# Reading an antibody interface on serine acetyltransferase

The surface this binder covers consists of a helix near the target's N-terminus and several neighbouring loops, many of them bearing asparagine or tyrosine. The target is serine acetyltransferase from Bacteroidales, and the binder is an antibody Fv. Every structure and every verdict on binding here comes from computation, and none from experiment.

Target sequence: MAVKELFTFILSDYQRYKGVMGGVKNIVTYLLFGFDHRFNYCFWLRLASQKNLLFPLAIWMHRRLSKKYGIQIPRRCKIGYGFYIGHGIGIVINGGTVIGNNVNISQFLTIGSNKGTPAVIGDNVYIGPNVCIVEDVHIGNNATIGAGSVCTRRSYRCRRSGESDFVQGTGKIYKRPLRC

Starting design: VH: EVQLVESGAEVKKPGASVKVSCKASGYDFLLFRIHWVRQAPGQRLEWMGWIDLLNRRTKYSQKFQDRVTITRDTSASTAYMELSSLRSEDTAIYYCARANKIVEPGPPPKRTEYLDYWGQGTLVTVSS VL: QSALTQPASVSGSPGQSITISCTGTSSDFGDYGSVSWFQQHPGKAPKLMLYDVSKRPSGVSSRFSGSKSGNTASLTISGLQAEDEADYYCSSFTDDDIWVFGGGTKLTVL

Computed backbone of the complex, before any changes:
């Protein structure tokens, strides 16, 4: 991934937090004066995902902020553009998880895996608080996963707020809960 | 200042392929999706597919999925649409269009996508 | 491929208001998709006039307004002018990330 593409991912995340198109000056201003720890975590997570001029600092910052905020998203996790964290606390994600574009996650999310394929999250998915997603789960595009859901089916697509819907997917259904 | 400039008109024989280019300027090329839409003479607009330029993911209309390929060249800020196995009914003007997207926060988030800028169109004529 | 239904033509006199309808199924509009309207003069590319049912892009006259009720979207042009004579297309970006277009409506200014 070129450095230009990495910066475009950061711009896309910025747009999710600010609602407007930004540039380098806007991002720096937001990091220094915005006091938005969710964006700050995503910024360093993106920079820690591949080599760049700030890579050693980004590795250190990502580790520091992970401890400080209680957010465990591995730097090698594949995350599409426009990533949004609603409340940044109590989040634990397996590094093999694939996350699509424009995904919202919330506090106390656990995405784990025992002896299966890590979960695949589609595009434009909203994941509510206190959700647990196990291995071999495919969440379809445009799904809304209601608060407190345990996702053990192969794929999910929600059409109503506060309700969990599941759409046929390609993983196996697994009923044993993850250890959170 | 946002501009999408397409390649020139083409005349092809049945069975050939055509590759139309769409050069973007005036904005951050990778941040927006590009769609391809065609219009046969006297007919409605027909969606062919899109590409997410940042990660190169594509989606194609079911009608065209076996014959269309959408690609991009980041260094040239250019998207391409290739249509193979041309038939006379593929005679049309082929447009590229930039998709803007707004995702309003909230449970559930409201997603809005719209085609705000279009290329000038490329006439492809398929005749024997 | 599904299609949205529009009248083939509408006409009006300068200064009048006209309305173009656009009807589809609930799946054509979806929960997360948006309705757009395009103006196309002969030999020209489509121009976005409205998005998300009623929002105007920069540079589009406030004479253009839109609404939606159930599975019917409407474009209203007030203060009709000669340059408004064109083809008008409605469209919807569905929940499955595909575009559905209407058949187009030819507006004639008398």
């Amino acid at each position: 991934m070129a450095v230009k593409e990495l910066f475009t991912f950061i711009l896309s995340d910025y747009q999710r937090y600010k609602g407007v198109m930004g540039g380098v000056k806007n991002i720096v201003t937001y990091l220094l004066f915005g006091f938005d720890h969710r964006f700050n975590y995503c910024f360093w997570l993106r920079l820690a995902s591949q080599k760049n001029l700030l890579f050693p600092l980004a590795i250190w910052m990502h580790r520091r902020l992970s401890k400080k905020y209680g957010i465990q998203i591995p730097r090698r996790c594949k995350i599409g553009y426009g990533f949004y964290i609603g409340h940044g606390i109590g989040i634990v994600i397996n590094g093999g998880t694939v996350i699509g574009n424009n995904v919202n996650i919330s506090q106390f999310l656990t995405i784990g895996s025992n002896k299966g394929t890590p979960a695949v999250i589609g595009d434009n998915v909203y994941i509510g608080p206190n959700v647990c997603i196990v291995e071999d789960v495919h969440i379809g595009n445009n799904a809304t996963i209601g608060a407190g859901s345990v996702c053990t089916r192969r794929s999910y697509r929600c059409r109503r707020s506060g309700e969990s819907d599941f759409v046929q997917g390609t993983g196996k259904i697994y009923k044993r809960p993850l250890r959170c | 200042e946002v501009q999408l400039v397409e390649s020139g008109a083409e005349v092809k024989k049945p069975g050939a392929s055509v590759k139309v280019s769409c050069k973007a300027s005036g904005y951050d090329f990778l941040l927006f999706r590009i769609h391809w839409v065609r219009q046969a003479p006297g007919q409605r607009l027909e969606w062919m597919g899109w590409i997410d330029l940042l990660n190169r993911r594509t989606k194609y209309s079911q009608k065209f999925q076996d014959r269309v390929t959408i690609t991009r060249d980041t260094s040239a800020s250019t998207a391409y649409m290739e249509l193979s196995s041309l038939r006379s009914e593929d005679t049309a003007i082929y447009y590229c269009a930039r998709a803007n997207k707004i995702v309003e926060p909230g449970p559930p988030p409201k997603r809005t996508e719209y085609l705000d800028y279009w290329g000038q169109g490329t006439l492809v004529t398929v005749s024997s | 491929q599904s299609a949205l239904t529009q009248p083939a033509s509408v006409s009006g006199s300068p200064g009048q208001s006209i309305t173009i309808s656009c009807t589809g199924t609930s799946s054509d509009f979806g929960d997360y998709g948006s309705v757009s309207w395009f103006q196309q003069h002969p030999g020209k590319a489509p121009k976005l006039m409205l998005y998300d049912v009623s929002k105007r892009p920069s540079g589009v006259s406030s004479r253009f307004s839109g609404s939606k009720s159930g599975n019917t979207a409407s474009l209203t042009i007030s203060g009709l002018q000669a340059e408004d004579e064109a083809d008008y297309y409605c469209s919807s970006f569905t929940d499955d990330d595909i575009w559905v277009f209407g058949g187009g409506t030819k507006l004639t200014v008398l």

Residues are numbered sequentially along each chain, so the numbers may differ from standard antibody schemes. Each mutant is built on the best design so far, called the baseline, and compared with it.

## 1. Heavy-chain Leu54Phe

Suppose heavy-chain Leu54Phe were present. Would the antibody be a poorer binder in the prediction? Yes, a far poorer one.

Leu54, in CDR-H2, nestles against the target's Glu5, Thr8, Phe9 and Tyr81, where the helix meets a loop. With phenylalanine, the model cannot place the antibody reliably. Both side chains are hydrophobic, so shape is the likely problem: a broad, rigid ring may not fit where leucine does. The starting design remains the baseline.

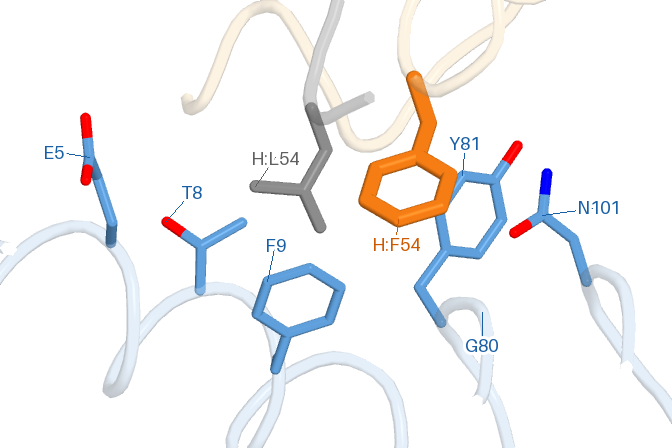
Heavy-chain Leu54Phe near target Glu5, Thr8, Phe9 and Tyr81, with the old side chain gray, the new one orange and the target's residues blue. The close-ups each come from a single predicted structure, whose polar contacts are dashed; the text counts only contacts that most of the models share.

## 2. Heavy-chain Lys101Tyr

What is your verdict on heavy-chain Lys101Tyr: a help, a hindrance, or neither for predicted binding? A help.

Lys101, in CDR-H3, only grazes the target's Gln15, Tyr81 and Asn102. Tyrosine instead rests against target Met21, whose flexible, nonpolar side chain is a good partner for an aromatic ring.

The pose also shifts. Heavy-chain Asp28 gains a hydrogen bond to target Thr8, and heavy-chain Pro109 meets target Asn104 and Asn124. Meanwhile, heavy-chain Arg111 loses its contact with target Asn124 and its hydrogen bond to Asn142. The benefit may therefore come from the new seating as well as from the ring itself. Lys101Tyr joins the baseline.

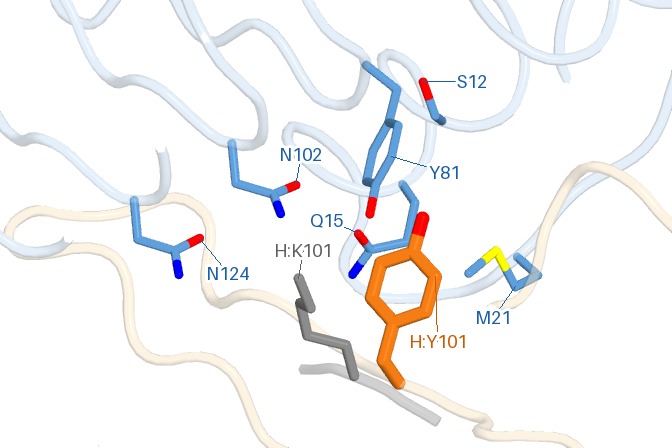
Heavy-chain Lys101Tyr with target Gln15, Met21, Tyr81 and Asn102.

## 3. Heavy-chain Leu54Arg and Arg111Met

Does the pair of heavy-chain Leu54Arg and Arg111Met leave predicted affinity intact? No, it drops sharply.

Leu54 gives up its place against the target's Glu5, Thr8, Phe9 and Tyr81, while Arg111, in CDR-H3, has only been brushing target Tyr81, Asn102 and Asn124. The mutant yields no trustworthy complex from which to read new contacts. Putting a charge at the well-packed position is the more suspicious change, but this pair cannot separate the two. Neither is kept.

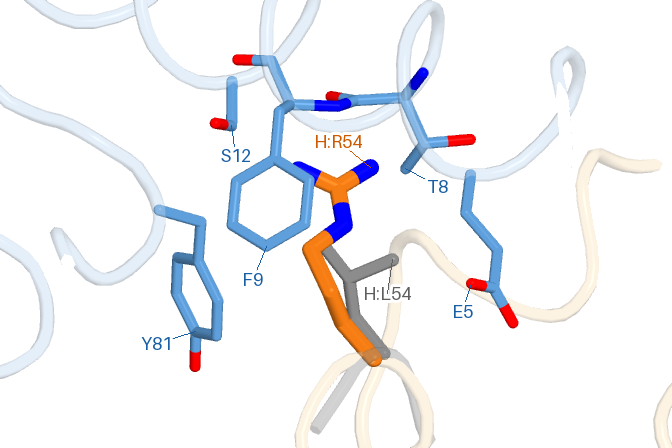
Heavy-chain Leu54Arg, laid onto the baseline's pose, with target Glu5, Thr8, Phe9 and Tyr81.

## 4. Heavy-chain Leu30Phe and Leu54Arg

Imagine heavy-chain Leu30Phe together with Leu54Arg. Would we expect a poorer binder? Yes, a much poorer one.

Leu30, in CDR-H1, lies against the target's Glu5 and Thr8, the same helix residues that Leu54 touches. With both leucines replaced, the model finds no dependable binding position. Leu54Arg is common to this mutant and the previous one, which strengthens the suspicion against it and leaves the effect of Phe30 unknown. The baseline stands.

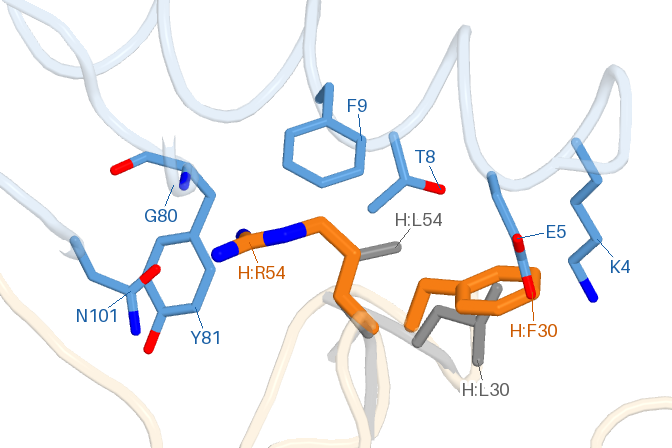
Heavy-chain Leu30Phe and Leu54Arg, laid onto the baseline's pose, with target Lys4, Glu5, Thr8, Phe9 and Tyr81.

## 5. Heavy-chain Arg57Lys and Thr112Ile

How would you judge heavy-chain Arg57Lys with Thr112Ile: do they help modelled binding, hinder it, or neither? They help.

Arg57, in CDR-H2, forms a salt bridge with target Asp123. Lysine keeps the positive charge but is shorter, and here it makes only glancing contact with that aspartate. Position 112, in CDR-H3, has no consistent contact with the target as either threonine or isoleucine.

These contacts do not explain the gain, and neither mutation can take the credit alone. Both enter the baseline.

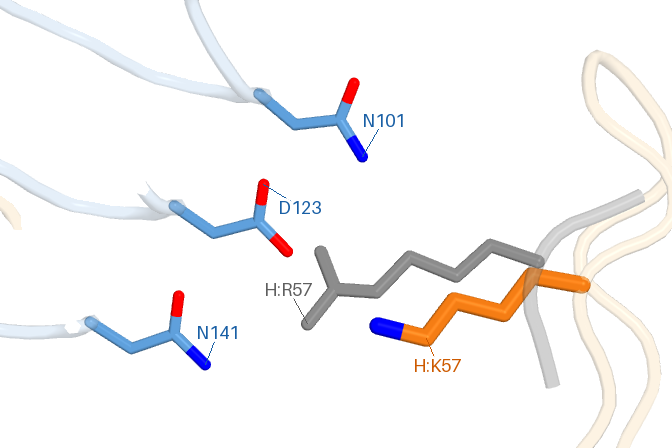
Heavy-chain Arg57Lys with target Asn101, Asp123 and Asn141.

## 6. Heavy-chain Leu30Glu

Does computed affinity survive heavy-chain Leu30Glu? No, it falls steeply.

In the current baseline, Leu30 lies across the target's Lys4, Glu5 and Thr8. Glutamate might seem a natural partner for Lys4, yet the mutant cannot be positioned with any certainty. It probably gives up nonpolar contact while bringing a negative charge close to target Glu5. Charged target residues have hydrocarbon stems too, and those may be what leucine uses. Leu30 stays.

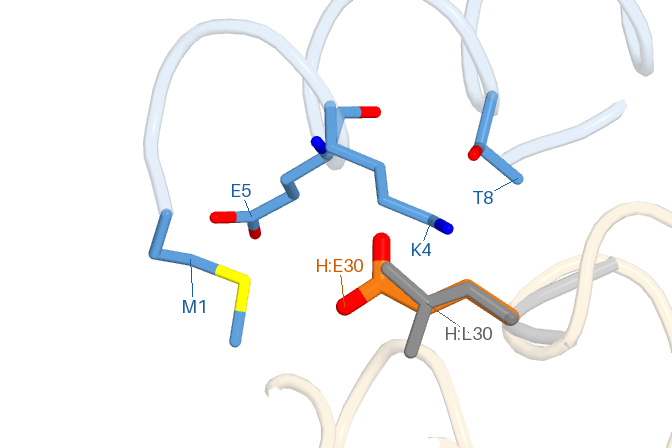
Heavy-chain Leu30Glu, laid onto the baseline's pose, with target Lys4, Glu5 and Thr8.

## 7. Heavy-chain Asp52Gln

Suppose we introduce heavy-chain Asp52Gln. Would predicted binding be poorer? Yes, by a wide margin.

Asp52, in CDR-H2, both touches target Tyr81 and hydrogen-bonds to it, and glutamine does the same. The visible loss is elsewhere, in the hydrogen bond from heavy-chain Asp28 to target Thr8.

The local contacts do not account for so large a drop. A short, charged carboxylate may hold the tyrosine, or its own loop, in a way that a longer, neutral amide cannot. The baseline keeps Asp52.

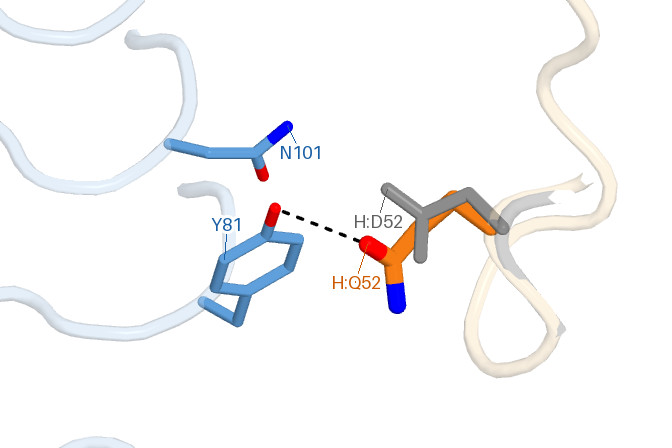
Heavy-chain Asp52Gln with target Tyr81 and Asn101.

## 8. Heavy-chain Leu54Arg

Is heavy-chain Leu54Arg, on its own, a help, a hindrance, or neither in the model? A severe hindrance.

Leucine's fit against target Glu5, Thr8, Phe9 and Tyr81 again gives way to an unresolved complex. Arginine alone is enough to do this, so it could account for mutants 3 and 4 without any harm from their other mutations. Nearby Glu5 evidently does not rescue it. Together with the phenylalanine result, this suggests a site that needs a compact, nonpolar side chain. Leu54 is retained.

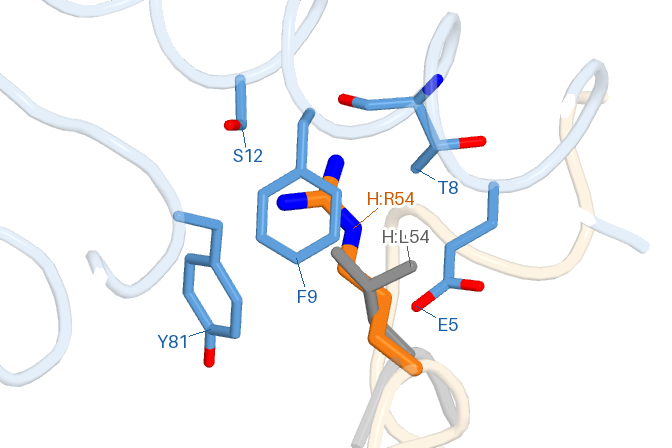
Heavy-chain Leu54Arg, laid onto the baseline's pose, with target Glu5, Thr8, Phe9, Ser12 and Tyr81.

## 9. Heavy-chain Leu31Lys

Does heavy-chain Leu31Lys leave the expected affinity intact? No, it drops a long way.

Leu31, in CDR-H1, sits against the target's Thr8 and Met21. With lysine there, no convincing arrangement of the complex emerges. Neither target residue offers a countercharge, so the likely cost is taking a charged group out of water while losing leucine's nonpolar fit. The mutation is set aside.

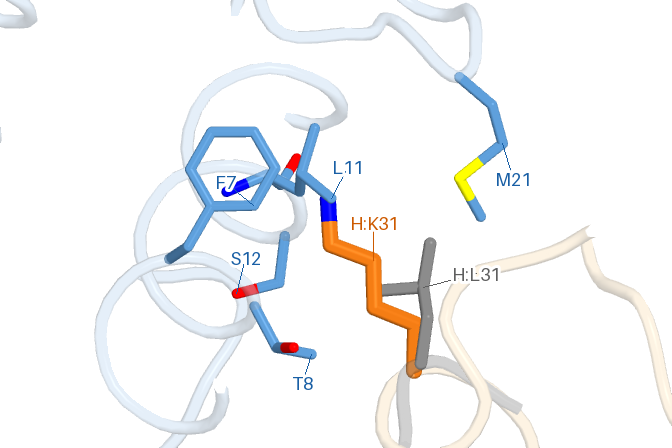
Heavy-chain Leu31Lys, laid onto the baseline's pose, with target Thr8, Leu11, Ser12 and Met21.

## 10. Heavy-chain Leu30Tyr

Suppose heavy-chain Leu30Tyr were in place. Would the model call this a poorer binder? No, about as good as before.

Tyrosine covers the same target residues as leucine: Lys4, Glu5 and Thr8. Its ring can presumably lie along their nonpolar parts with the hydroxyl toward water. Position 30 thus accepts an aromatic ring, whereas position 54 did not accept the one tried there. With no clear gain, the baseline is unchanged.

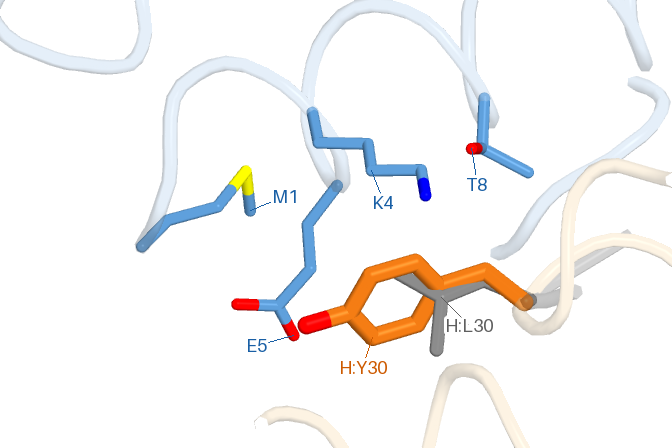
Heavy-chain Leu30Tyr with target Met1, Lys4, Glu5 and Thr8.

## 11. Light-chain Asp96Tyr

What would you say of light-chain Asp96Tyr: a help, a hindrance, or neither for computed binding? Neither, really.

Position 96, in CDR-L3, makes no lasting contact with the target before or after the mutation. Trading a small acid for a large aromatic residue probably matters little because neither finds a partner there. Asp96 remains.

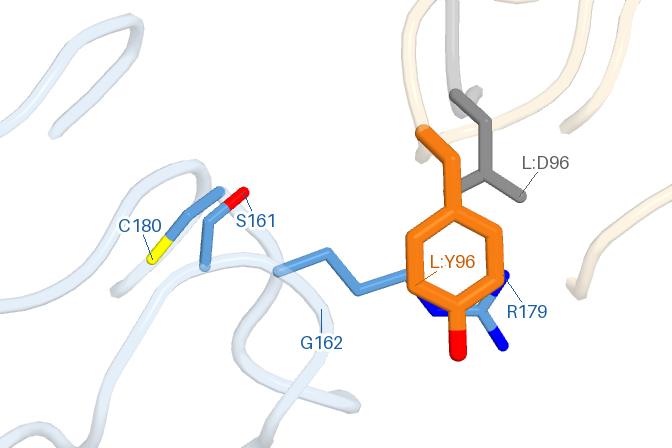
Light-chain Asp96Tyr with target Ser161, Gly162, Arg179 and Cys180.

## 12. Heavy-chain Leu30Val and Asp52Arg

Is predicted affinity preserved with heavy-chain Leu30Val and Asp52Arg? No, it is greatly reduced.

Valine shortens the side chain that spans target Lys4, Glu5 and Thr8. Arginine reverses the charge and adds bulk at the hydrogen bond to target Tyr81. The model cannot settle on a placement for this mutant. Position 52 has already proved sensitive, but either mutation could be responsible, and neither is carried forward.

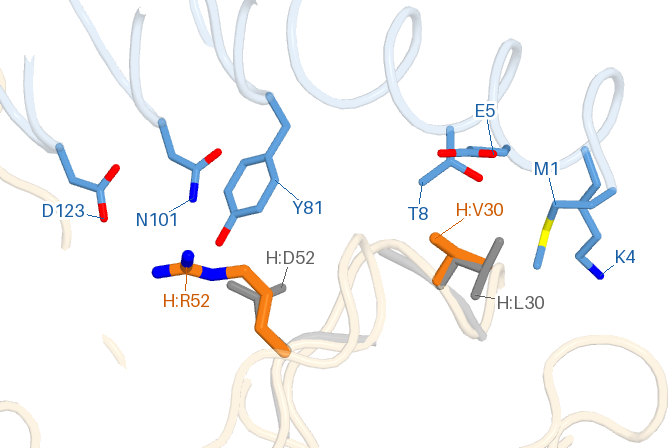
Heavy-chain Leu30Val and Asp52Arg, laid onto the baseline's pose, with target Lys4, Glu5, Thr8 and Tyr81.

## 13. Heavy-chain Leu30Ile

Now suppose heavy-chain Leu30Ile. Would the antibody be expected to bind more poorly? Yes, far more poorly.

Isoleucine still touches the target's Glu5 and Thr8, but no longer reaches Lys4. It has the same atoms as leucine, with the branch moved next to the backbone, which may limit its reach or strain the loop. Leucine and the tolerated tyrosine both branch farther out and both touch Lys4. The position seems to need the right shape as well as a nonpolar surface, and the baseline keeps leucine.

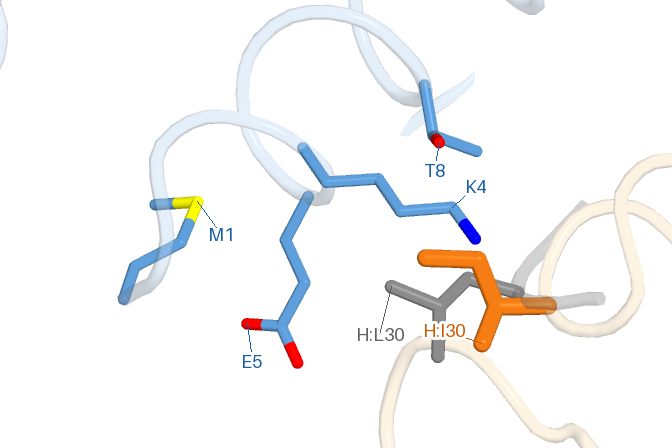
Heavy-chain Leu30Ile with target Met1, Lys4, Glu5 and Thr8.

## 14. Light-chain Trp99Phe

Your verdict on light-chain Trp99Phe: does it help predicted binding, hinder it, or neither? It helps a great deal.

Neither tryptophan nor phenylalanine at this CDR-L3 position makes steady contact with the target, and the changes appear in the heavy chain. Its Asn55 gains a hydrogen bond to target Asn101, its Lys110 meets target Asn124, and its Arg111 settles against target Tyr81. In exchange, heavy-chain Leu31 leaves target Met21, heavy-chain Val103 leaves target Asn102, and heavy-chain Pro105 loses a backbone hydrogen bond to target Asn104.

The end of CDR-L3 commonly lies against the heavy chain, so a smaller ring may let the heavy-chain loops seat differently. Trp99Phe is kept.

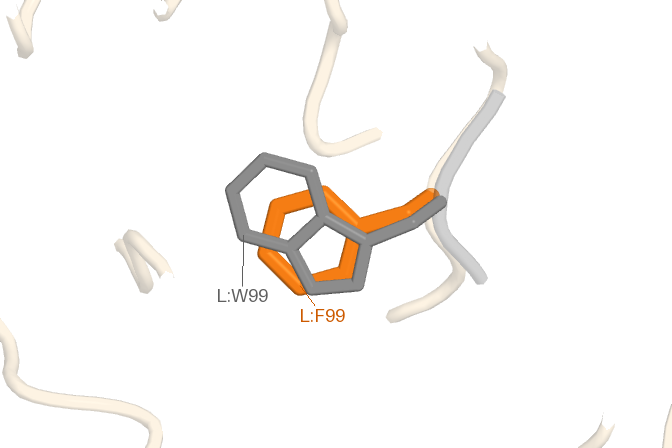
Light-chain Trp99Phe, with no target residue close enough to be drawn.

## The resulting design

The best design overall is mutant 14, which carries heavy-chain Arg57Lys, Lys101Tyr and Thr112Ile, plus light-chain Trp99Phe. It is predicted to bind far better than the starting design, and its interface is modelled with confidence.

Final sequence: VH: EVQLVESGAEVKKPGASVKVSCKASGYDFLLFRIHWVRQAPGQRLEWMGWIDLLNRKTKYSQKFQDRVTITRDTSASTAYMELSSLRSEDTAIYYCARANYIVEPGPPPKRIEYLDYWGQGTLVTVSS VL: QSALTQPASVSGSPGQSITISCTGTSSDFGDYGSVSWFQQHPGKAPKLMLYDVSKRPSGVSSRFSGSKSGNTASLTISGLQAEDEADYYCSSFTDDDIFVFGGGTKLTVL

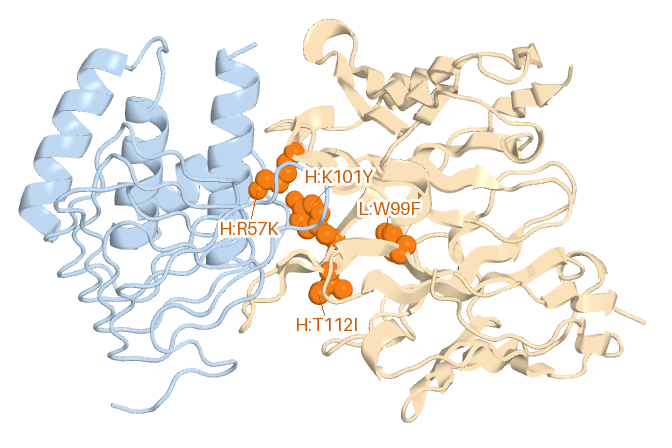
The whole final complex, with the target pale blue, the binder pale orange and the side chains that differ from the start as orange spheres.

## What this target wants from a binder

Along the target's helix, the predictions favor well-fitted nonpolar side chains. Heavy-chain Leu54 sits among target Glu5, Thr8, Phe9 and Tyr81. Heavy-chain Leu30 covers target Lys4, Glu5 and Thr8, where tyrosine serves about equally well. Heavy-chain Leu31 ends up against target Thr8 and Leu11. Tyrosine is favored over lysine at heavy-chain 101, where in the final model it touches target Met21 and hydrogen-bonds to Gln15.

On the target's loops, the predictions favor a short acid at heavy-chain 52, which finally hydrogen-bonds to target Tyr81 and Asn101. Heavy-chain Lys57 forms a salt bridge with target Asp123 in the final model, although its benefit was never separated from that of Ile112. Heavy-chain prolines 107 to 109 cover the patch around target Asn124, Tyr126 and Asn142, but were not mutated. Behind the interface, phenylalanine is favored over tryptophan at light-chain 99.

The predictions argue against the charged replacements tried at heavy-chain 30, 31 and 54, even where an opposite charge lies nearby. They also disfavor phenylalanine at heavy-chain 54, isoleucine at 30 and glutamine at 52: on this surface, similar chemistry appears to be no substitute for the right shape.